Editing a nanobody against the endoribonuclease YbeY

The target is YbeY from Chlamydiota: MPDPVIPINHMQIHIGINDRQNTLDIDPDAVRKTVVLTLKQEGVHADELEIHFVTTKEICDLHSEYFDDPSSTDCITLPIDPPNTIPYCLLGEVFVCPETAIEYANNHGTDPYQETTLYVVHCILHLLGYTDTEPDAITAMRAAEKRIINTLVSHNAMIHAKTKEAQ

The starting binder is a 116-residue nanobody: QVQLVESGGGLVQPGGRLRLSCAASGFDASKDRMQWYRQSPGTERELVAAILVLLGLADYGDSVKGRFTISRDNAKTTVYLEMNSLKPEDTATYYCSARRPGEHYWGRGTQVTVSS

Structure prediction before any mutation:
């Protein structure tokens, strides 16, 4: 008899979160939910992923050091294994600058947590092979972002501030 | 031809300390992601500590955070795991690992046993 009853959503993944900034208060468990649902929505298996929240200075230094571009940016990606690599997939590392998301949100009257969530999703999609350098690729990237964000909203899996303990 | 050789394991009493070393040859440890994993019989392999490629940051498994420290030497050819305040639950085979795109290298492992 085939074994189809084990749900694919019982995937175990180690999601390391290194928060090096203090401009946005970020709940790491919310980030883990965001990442898990993003990978599930894209049908990707991975065993390990690292998420860094960095300062504007750090992300500019990374761009200058490794990409010959000292300008501020919203994210950097370091792919390591292709998606679904067996027997162990270390998908990669992403670097997200919440301060850039805050600046964007302030300039546009939007929510910095919504923008930060989008930055994380965008970076993950780059690890999955999406690009945004050609018109057809941009269209595919934006469609994936919209699809994923809609799923995150409906499952209350957007990034948010840490829950404060009641008095 | 990448080779990873762990050393420094052994028997130690609870509350003790050990320093594991991982000597790397055949690759550029300064550019590769370096990790320690551990595994006890009957359990899944778990991440203990990692030195990340960019920024030189470290990540740790929840059960060891604050007690273990990963580091590497100035030449970036040896990675260390300083283990403090050891508990019986830390008993495992500890494996050094190195990652580069499309490649995943493992050492043979070194046994750490924490027992009174």
């Amino acid at each position: 008899m085939p074994d189809p009853v084990i749900p694919i959503n019982h995937m175990q993944i180690h999601i390391g979160i290194n928060d090096r900034q203090n401009t946005l208060d970020i709940d790491p468990d919310a980030v883990r939910k965001t990442v898990v649902l993003t990978l599930k929505q894209e049908g990707v298996h991975a065993d390990e992923l690292e998420i860094h929240f960095v300062t504007t200075k750090e992300i500019c230094d990374l761009h200058s050091e490794y990409f010959d571009d000292p300008s501020s940016t919203d994210c950097i990606t370091l792919p390591i294994d292709p998606p679904n690599t067996i027997p162990y997939c270390l998908l990669g590392e992403v670097f997200v600058c919440p301060e850039t998301a805050i600046e964007y949100a302030n300039n546009h009257g939007t929510d910095p947590y919504q923008e930060t969530t989008l930055y994380v999703v965008h970076c993950i999609l780059h690890l999955l092979g999406y690009t945004d350098t050609e018109p057809d690729a941009i269209t595919a990237m934006r469609a994936a972002e919209k699809r994923i964000i809609n799923t995150l909203v409906s499952h209350n899996a957007m990034i948010h501030a840490k829950t404060k303990e009641a008095q | 031809q990448v080779q990873l050789v762990e050393s420094g394991g052994g028997l130690v009493q609870p509350g003790g300390r050990l320093r594991l070393s991982c000597a790397a040859s055949g690759f550029d440890a300064s550019k590769d992601r370096m990790q320690w994993y551990r595994q006890s019989p009957g359990t899944e392999r778990e991440l203990v500590a990692a030195i990340l490629v960019l920024l030189g940051l470290a990540d740790y498994g929840d059960s060891v955070k604050g007690r273990f420290t990963i580091s590497r030497d100035n030449a970036k050819t040896t990675v260390y795991l300083e283990m403090n305040s050891l508990k019986p639950e830390d008993t495992a085979t500890y494996y050094c690992s190195a990652r580069r795109p499309g490649e995943h290298y493992w050492g043979r492992g070194t046994q750490v046993t924490v027992s009174s």

Residues are numbered sequentially along each chain, not by an antibody scheme. Every structure here is a model, and every reported effect on binding comes from computation rather than experiment.

The target site spans strands carrying H14, N18, H52, F95 and the acidic E48, E50 and E93, a helical patch with L62, E65 and Y66, and loops bearing R20, I80, D81, Y88 and L90. At the start, binder R33 forms salt bridges with the strand glutamates, and binder R99 pairs with target D81. The leucines of CDR2 lie against target R20, E50, L62, Y66 and F95. Each mutant is compared with the parent sequence, meaning the best design so far.

How does Q35G+L55A+R99K change binding to the target? It boosts predicted binding, and the mutant becomes the parent sequence. In CDR1, position 35 gives up a faint contact with target L90, and in CDR2, A55 no longer reaches target L62 and F95. In CDR3, K99 keeps the arginine's salt bridge to target D81 and its contact with L90, and adds I80. The binder shifts: its L54 leaves target Y66, its V53 settles against Y66 and E93, and its R45 meets Y88. Smaller side chains may permit this reseating, but no single edit can take the credit.

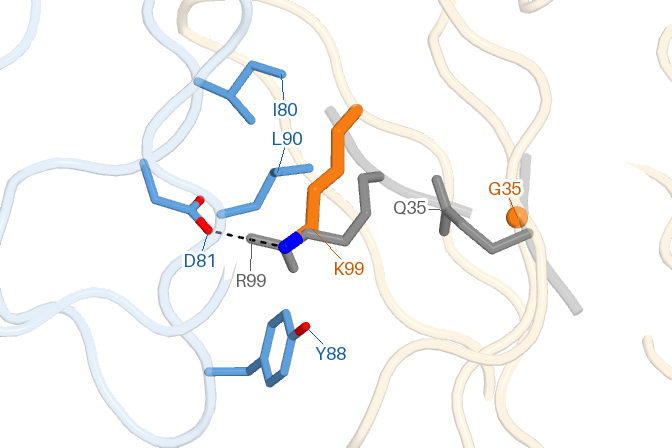
Binder edits R99K and Q35G near target I80, D81, Y88 and L90, with old side chains in gray, new ones in orange and target residues in blue. Dashes in these pictures mark polar contacts in a single prediction; the discussion ignores those that don't recur across predictions.

In what direction, if any, would V53K move binding? Steeply downward, the model predicts. In CDR2, V53 nestles among target Y66, L78, E93 and F95, with a backbone hydrogen bond to E93. Lysine loses that bond and the F95 contact and only grazes the rest. In this parent sequence, a long, charged side chain seems unable to replace the valine's compact packing.

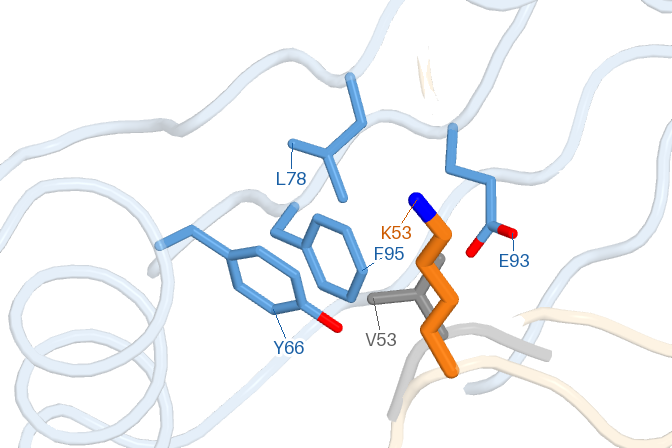
Binder edit V53K with target Y66, L78, E93 and F95.

Is binding preserved in the K31P mutant? No, it is predicted to fall sharply, and the binder has no reliable placement. K31, in CDR1, only brushes target E65 and Y66, so lost contacts explain little. Proline may distort the loop, or the positive charge may matter near this acidic surface.

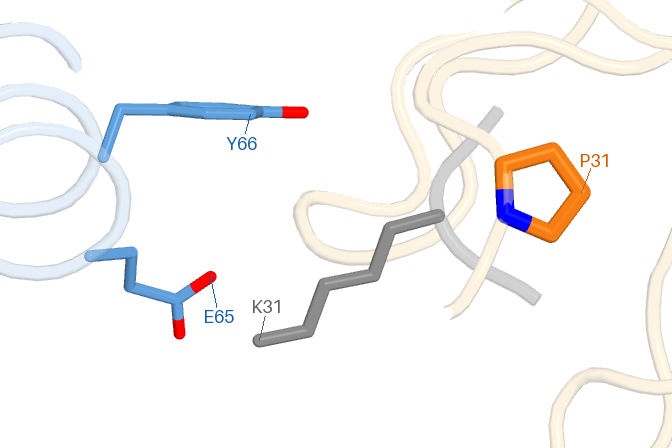
Binder edit K31P beside target E65 and Y66.

What does R33G+L57Q+H104F do to binding? It severely erodes predicted binding, leaving the model unsure where the binder sits. The edits remove the salt bridges from binder R33 to target E48, E50 and E93, replace the leucine lying against target R20, and take away the CDR3 histidine that hydrogen-bonds to target D81. Any or all could be responsible.

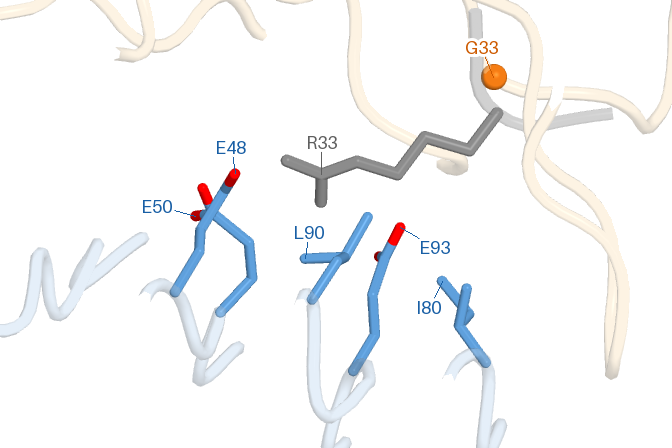
Binder edit R33G with target E48, E50, I80, L90 and E93.

Which way would R33S move binding? Upward, by prediction, and the edit is carried forward. Serine gives up the arginine's salt bridges and its packing on target E50 and L90, making no lasting contact itself. CDR3 gains, however: binder G102 forms a backbone hydrogen bond with target P79, and binder H104 rests on I80 and L90. Removing a bulky side chain may let that loop settle closer, enough to outweigh the lost charge pairs.

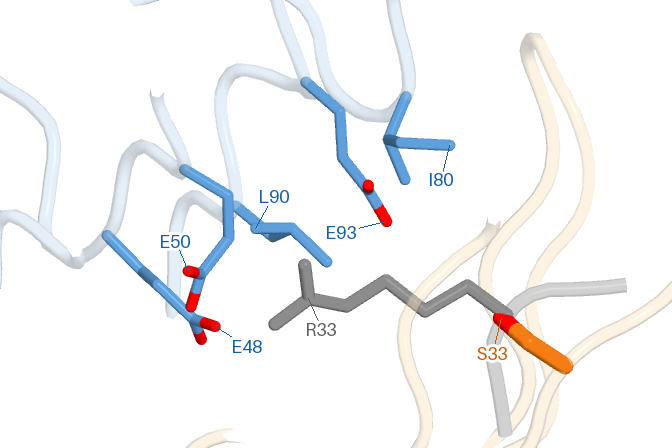
Binder edit R33S with target E48, E50, I80, L90 and E93.

Does binding hold up in the K99P mutant? No, the model has it reduced. Proline lies against target I80 and L90 just as lysine does. Elsewhere, binder S33 gains a hydrogen bond to target E93 while binder V53 loses its backbone bond to the same residue. The cost may lie in that small rearrangement, since the local contacts do not explain it.

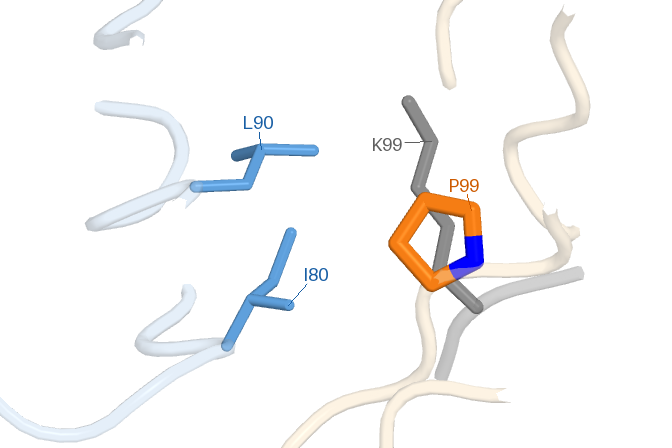
Binder edit K99P against target I80 and L90.

How does L52M affect binding? It weakens predicted binding greatly. Methionine still covers target E50 and H52 from CDR2, and binder K31 gains a backbone hydrogen bond to target Y66. But binder L47 leaves target E48, and binder V53 loses both its contact with L78 and its bond to E93. Leucine's branched shape may be what seats these neighbours.

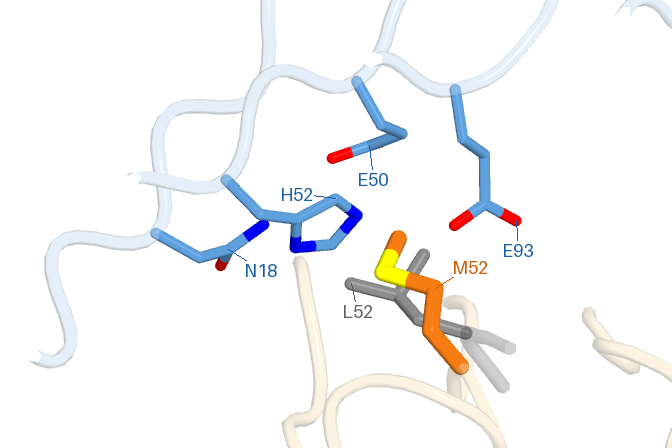
Binder edit L52M with target N18, E50, H52 and E93.

Would L57G move binding up, down or not at all? Far down, in the prediction. Glycine gives up the CDR2 leucine's packing against target R20, and binder V53 again loses its backbone bond to target E93. In this parent sequence, the leucine appears to help hold CDR2 in place.

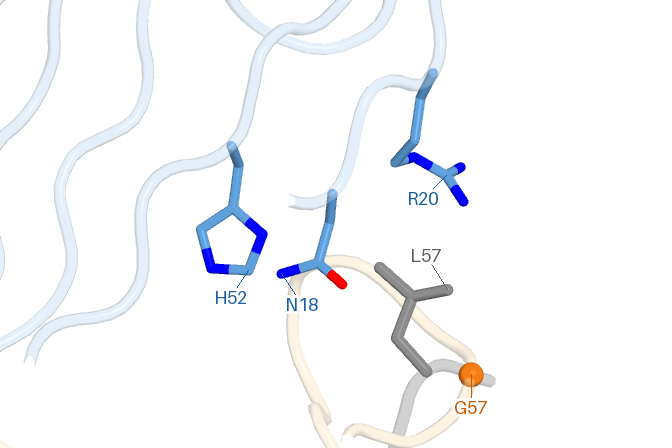
Binder edit L57G near target N18, R20 and H52.

Does the P101G mutant keep its binding? No, the predicted loss is large, and no dependable complex emerges. Binder P101 makes only glancing contact with target P79 and I80. Its value may lie in stiffening CDR3, whose next residue, G102, bonds to the target backbone. Glycine would leave the loop much freer.

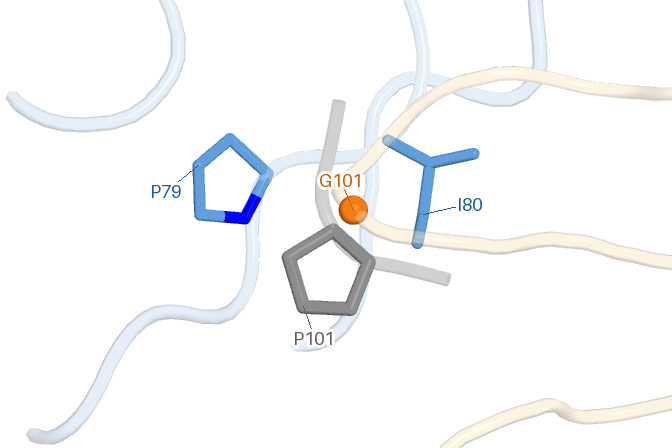
Binder edit P101G, laid onto the parent sequence's pose, with target P79 and I80.

How does L52I+K99R+G102L change binding? It cuts predicted binding drastically, and the binder's position becomes uncertain. In the parent sequence, L52 covers target E50 and H52, K99 lies on I80 and L90, and G102 makes backbone hydrogen bonds with P79 and I80. A leucine could crowd that close backbone approach, but the edits cannot be judged separately.

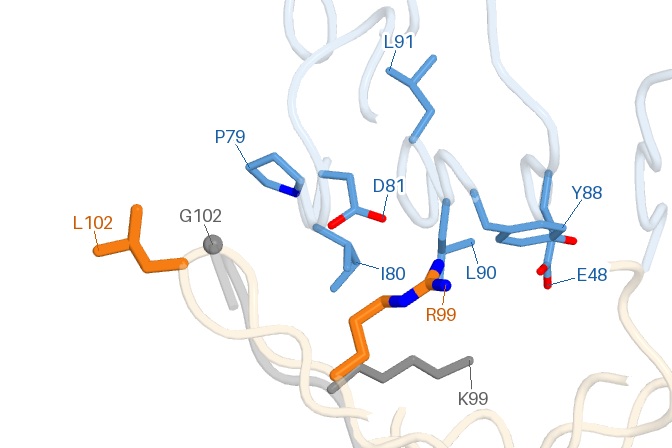
Binder edits G102L and K99R, laid onto the parent sequence's pose, with target E48, P79, I80, D81, Y88, L90 and L91.

In what direction would V53K move binding now that the binder has serine at 33? Sharply downward again, according to the model. Lysine merely skims target Y66, L78 and E93, losing the valine's F95 contact and backbone bond to E93, and binder L54 comes away from target L62. Serine at 33 does not appear to help the binder accommodate it.

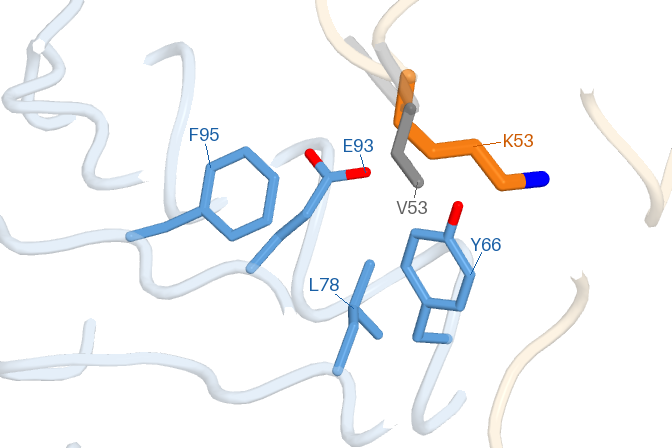
Binder edit V53K among target Y66, L78, E93 and F95.

Is binding preserved in the D59Q mutant? No, it is predicted to be much weaker, with no trustworthy docking. In CDR2, D59 hydrogen-bonds to target H14 and lies against H14 and E50. It also sits near the like charges of target E48 and E50, so a neutral replacement might look helpful. The result suggests that the short aspartate's fit to the histidine matters more than that repulsion.

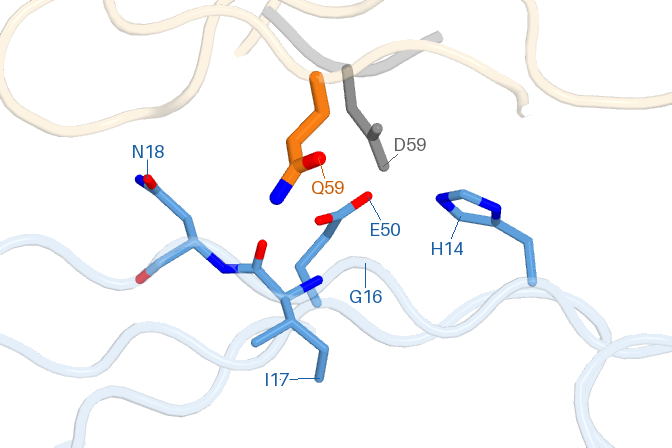
Binder edit D59Q with target H14, G16, I17, N18 and E50.

What effect does L52Q+D59W+R100W have on binding? It lowers predicted binding steeply, and the model cannot place the binder with confidence. A polar side chain replaces the leucine over target E50 and H52, and bulky rings replace the aspartate at target H14 and an arginine that hardly reaches I80. Positions 52 and 59 have each proved sensitive alone, so little can be said about R100W.

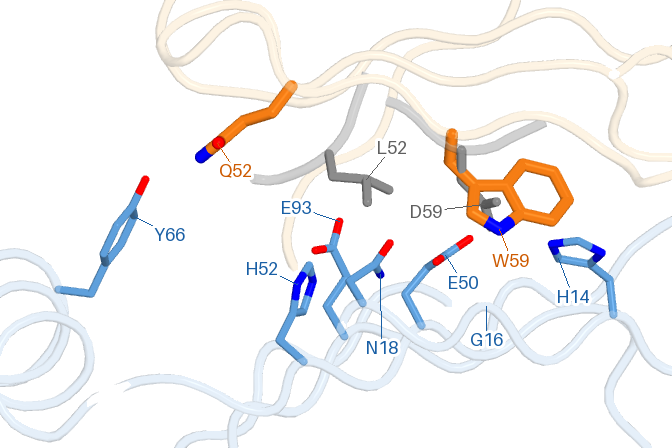
Binder edits D59W and L52Q, laid onto the parent sequence's pose, with target H14, G16, N18, E50, H52, Y66 and E93.

Which way would L52K+K99N+P101F move binding? Far downward, by prediction, with no convincing bound arrangement. Lysine at 52 might be expected to pair with target E50, but it replaces the leucine's close packing there. CDR3 also loses the lysine lying on target I80 and L90 and the proline that may brace it. The blame cannot be divided.

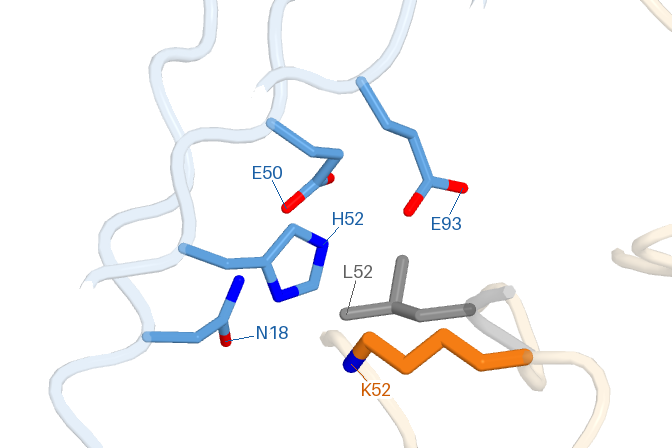
Binder edit L52K, laid onto the parent sequence's pose, with target N18, E50, H52 and E93.

Is binding preserved in the S33R+V53K+K99P mutant? It is preserved and improved in the prediction, and this becomes the parent sequence. The restored R33 forms salt bridges with target E48 and E93 and lies on L90. K53 rests on target Y66, without the valine's other contacts, and P99 keeps I80 but not L90. Binder G102 loses its bond to target P79, and binder H104 leaves I80.

Taken singly, each edit would look unfavorable, so their effects seem to depend on one another. This mutant differs from the first V53K mutant only in having proline instead of lysine at 99. That exchange therefore matters in this setting, though the contacts do not show why.

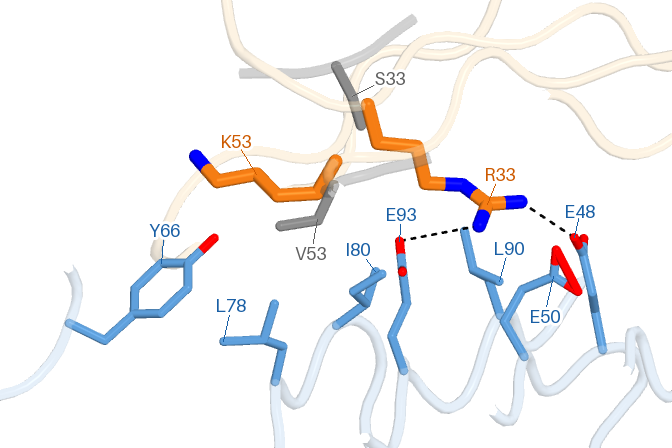
Binder edits V53K and S33R with target E48, E50, Y66, L78, I80, L90 and E93.

How does L57G change binding in this new parent sequence? It boosts predicted binding and is kept. Glycine barely reaches target N18 and R20, where leucine packed, but binder L52 now contacts N18. Binder R33 trades its salt bridge with target E93 for one with E50, while binder D32 comes near the like charge of target E65. Earlier, this edit cost binder V53 its backbone bond. With lysine at 53 that bond is already absent, and the extra freedom may instead help CDR2 settle.

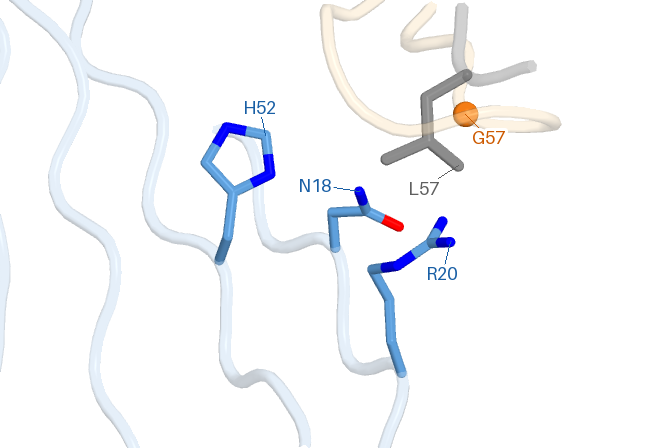
Binder edit L57G with target N18, R20 and H52.

In what direction, if any, would P99T move binding? In neither; predicted binding stays about level, and the parent sequence keeps its proline. Threonine lies on target I80 as proline does. Binder P101 gains contact with target Y66, binder G102 regains its backbone bond to P79, and binder D32 moves away from E65, all without a clear net benefit. A compact side chain seems sufficient here, with or without proline's ring.

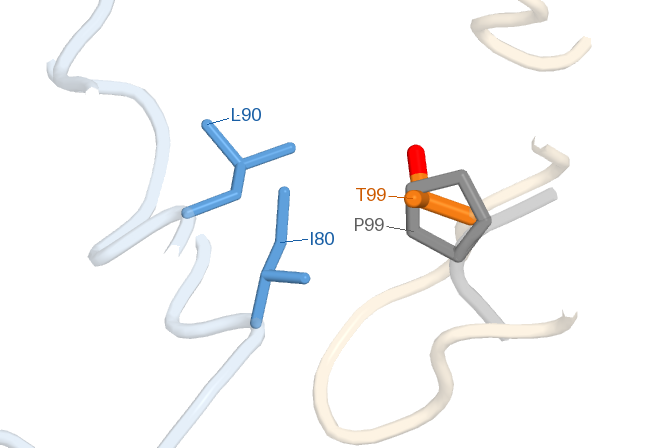
Binder edit P99T beside target I80 and L90.

The best design overall carries Q35G+V53K+L55A+L57G+R99P. It is predicted to bind far better than the starting nanobody, and its interface is modelled with confidence.

Its sequence is: QVQLVESGGGLVQPGGRLRLSCAASGFDASKDRMGWYRQSPGTERELVAAILKLAGGADYGDSVKGRFTISRDNAKTTVYLEMNSLKPEDTATYYCSAPRPGEHYWGRGTQVTVSS

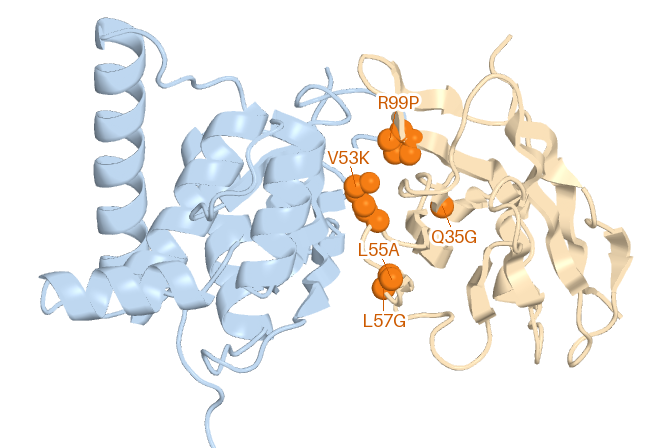
The whole final complex, with the target in pale blue, the binder in pale orange and the side chains that differ from the start as orange spheres.

What, then, does this target want from a binder? On the strands, the predictions favor leucine at binder position 52, against target N18, E50 and H52, and aspartate at 59, hydrogen-bonded to target H14. In the best design, binder R33 pairs with target E48 and E50, although serine does better in an earlier setting. At the helical patch, binder K53 packs on target L62 and Y66, hydrogen-bonds to Y66 and forms a salt bridge with E65, while binder L54 covers R20, L62 and F95. On the loop side, proline or threonine at 99 rests on target I80, and binder H104 hydrogen-bonds to D81. The binder's framework residues Y37, R45, L47 and W106 add contacts around target H14, E48 and Y88, though no edit tests them.

The predictions argue against replacing binder L52 or D59, putting proline at 31, or putting glycine at 101. They favor lysine at 53 only alongside arginine at 33 and a compact residue at 99, and glycine at 57 only once that combination is in place. Without those partners, they favor valine at 53 and leucine at 57.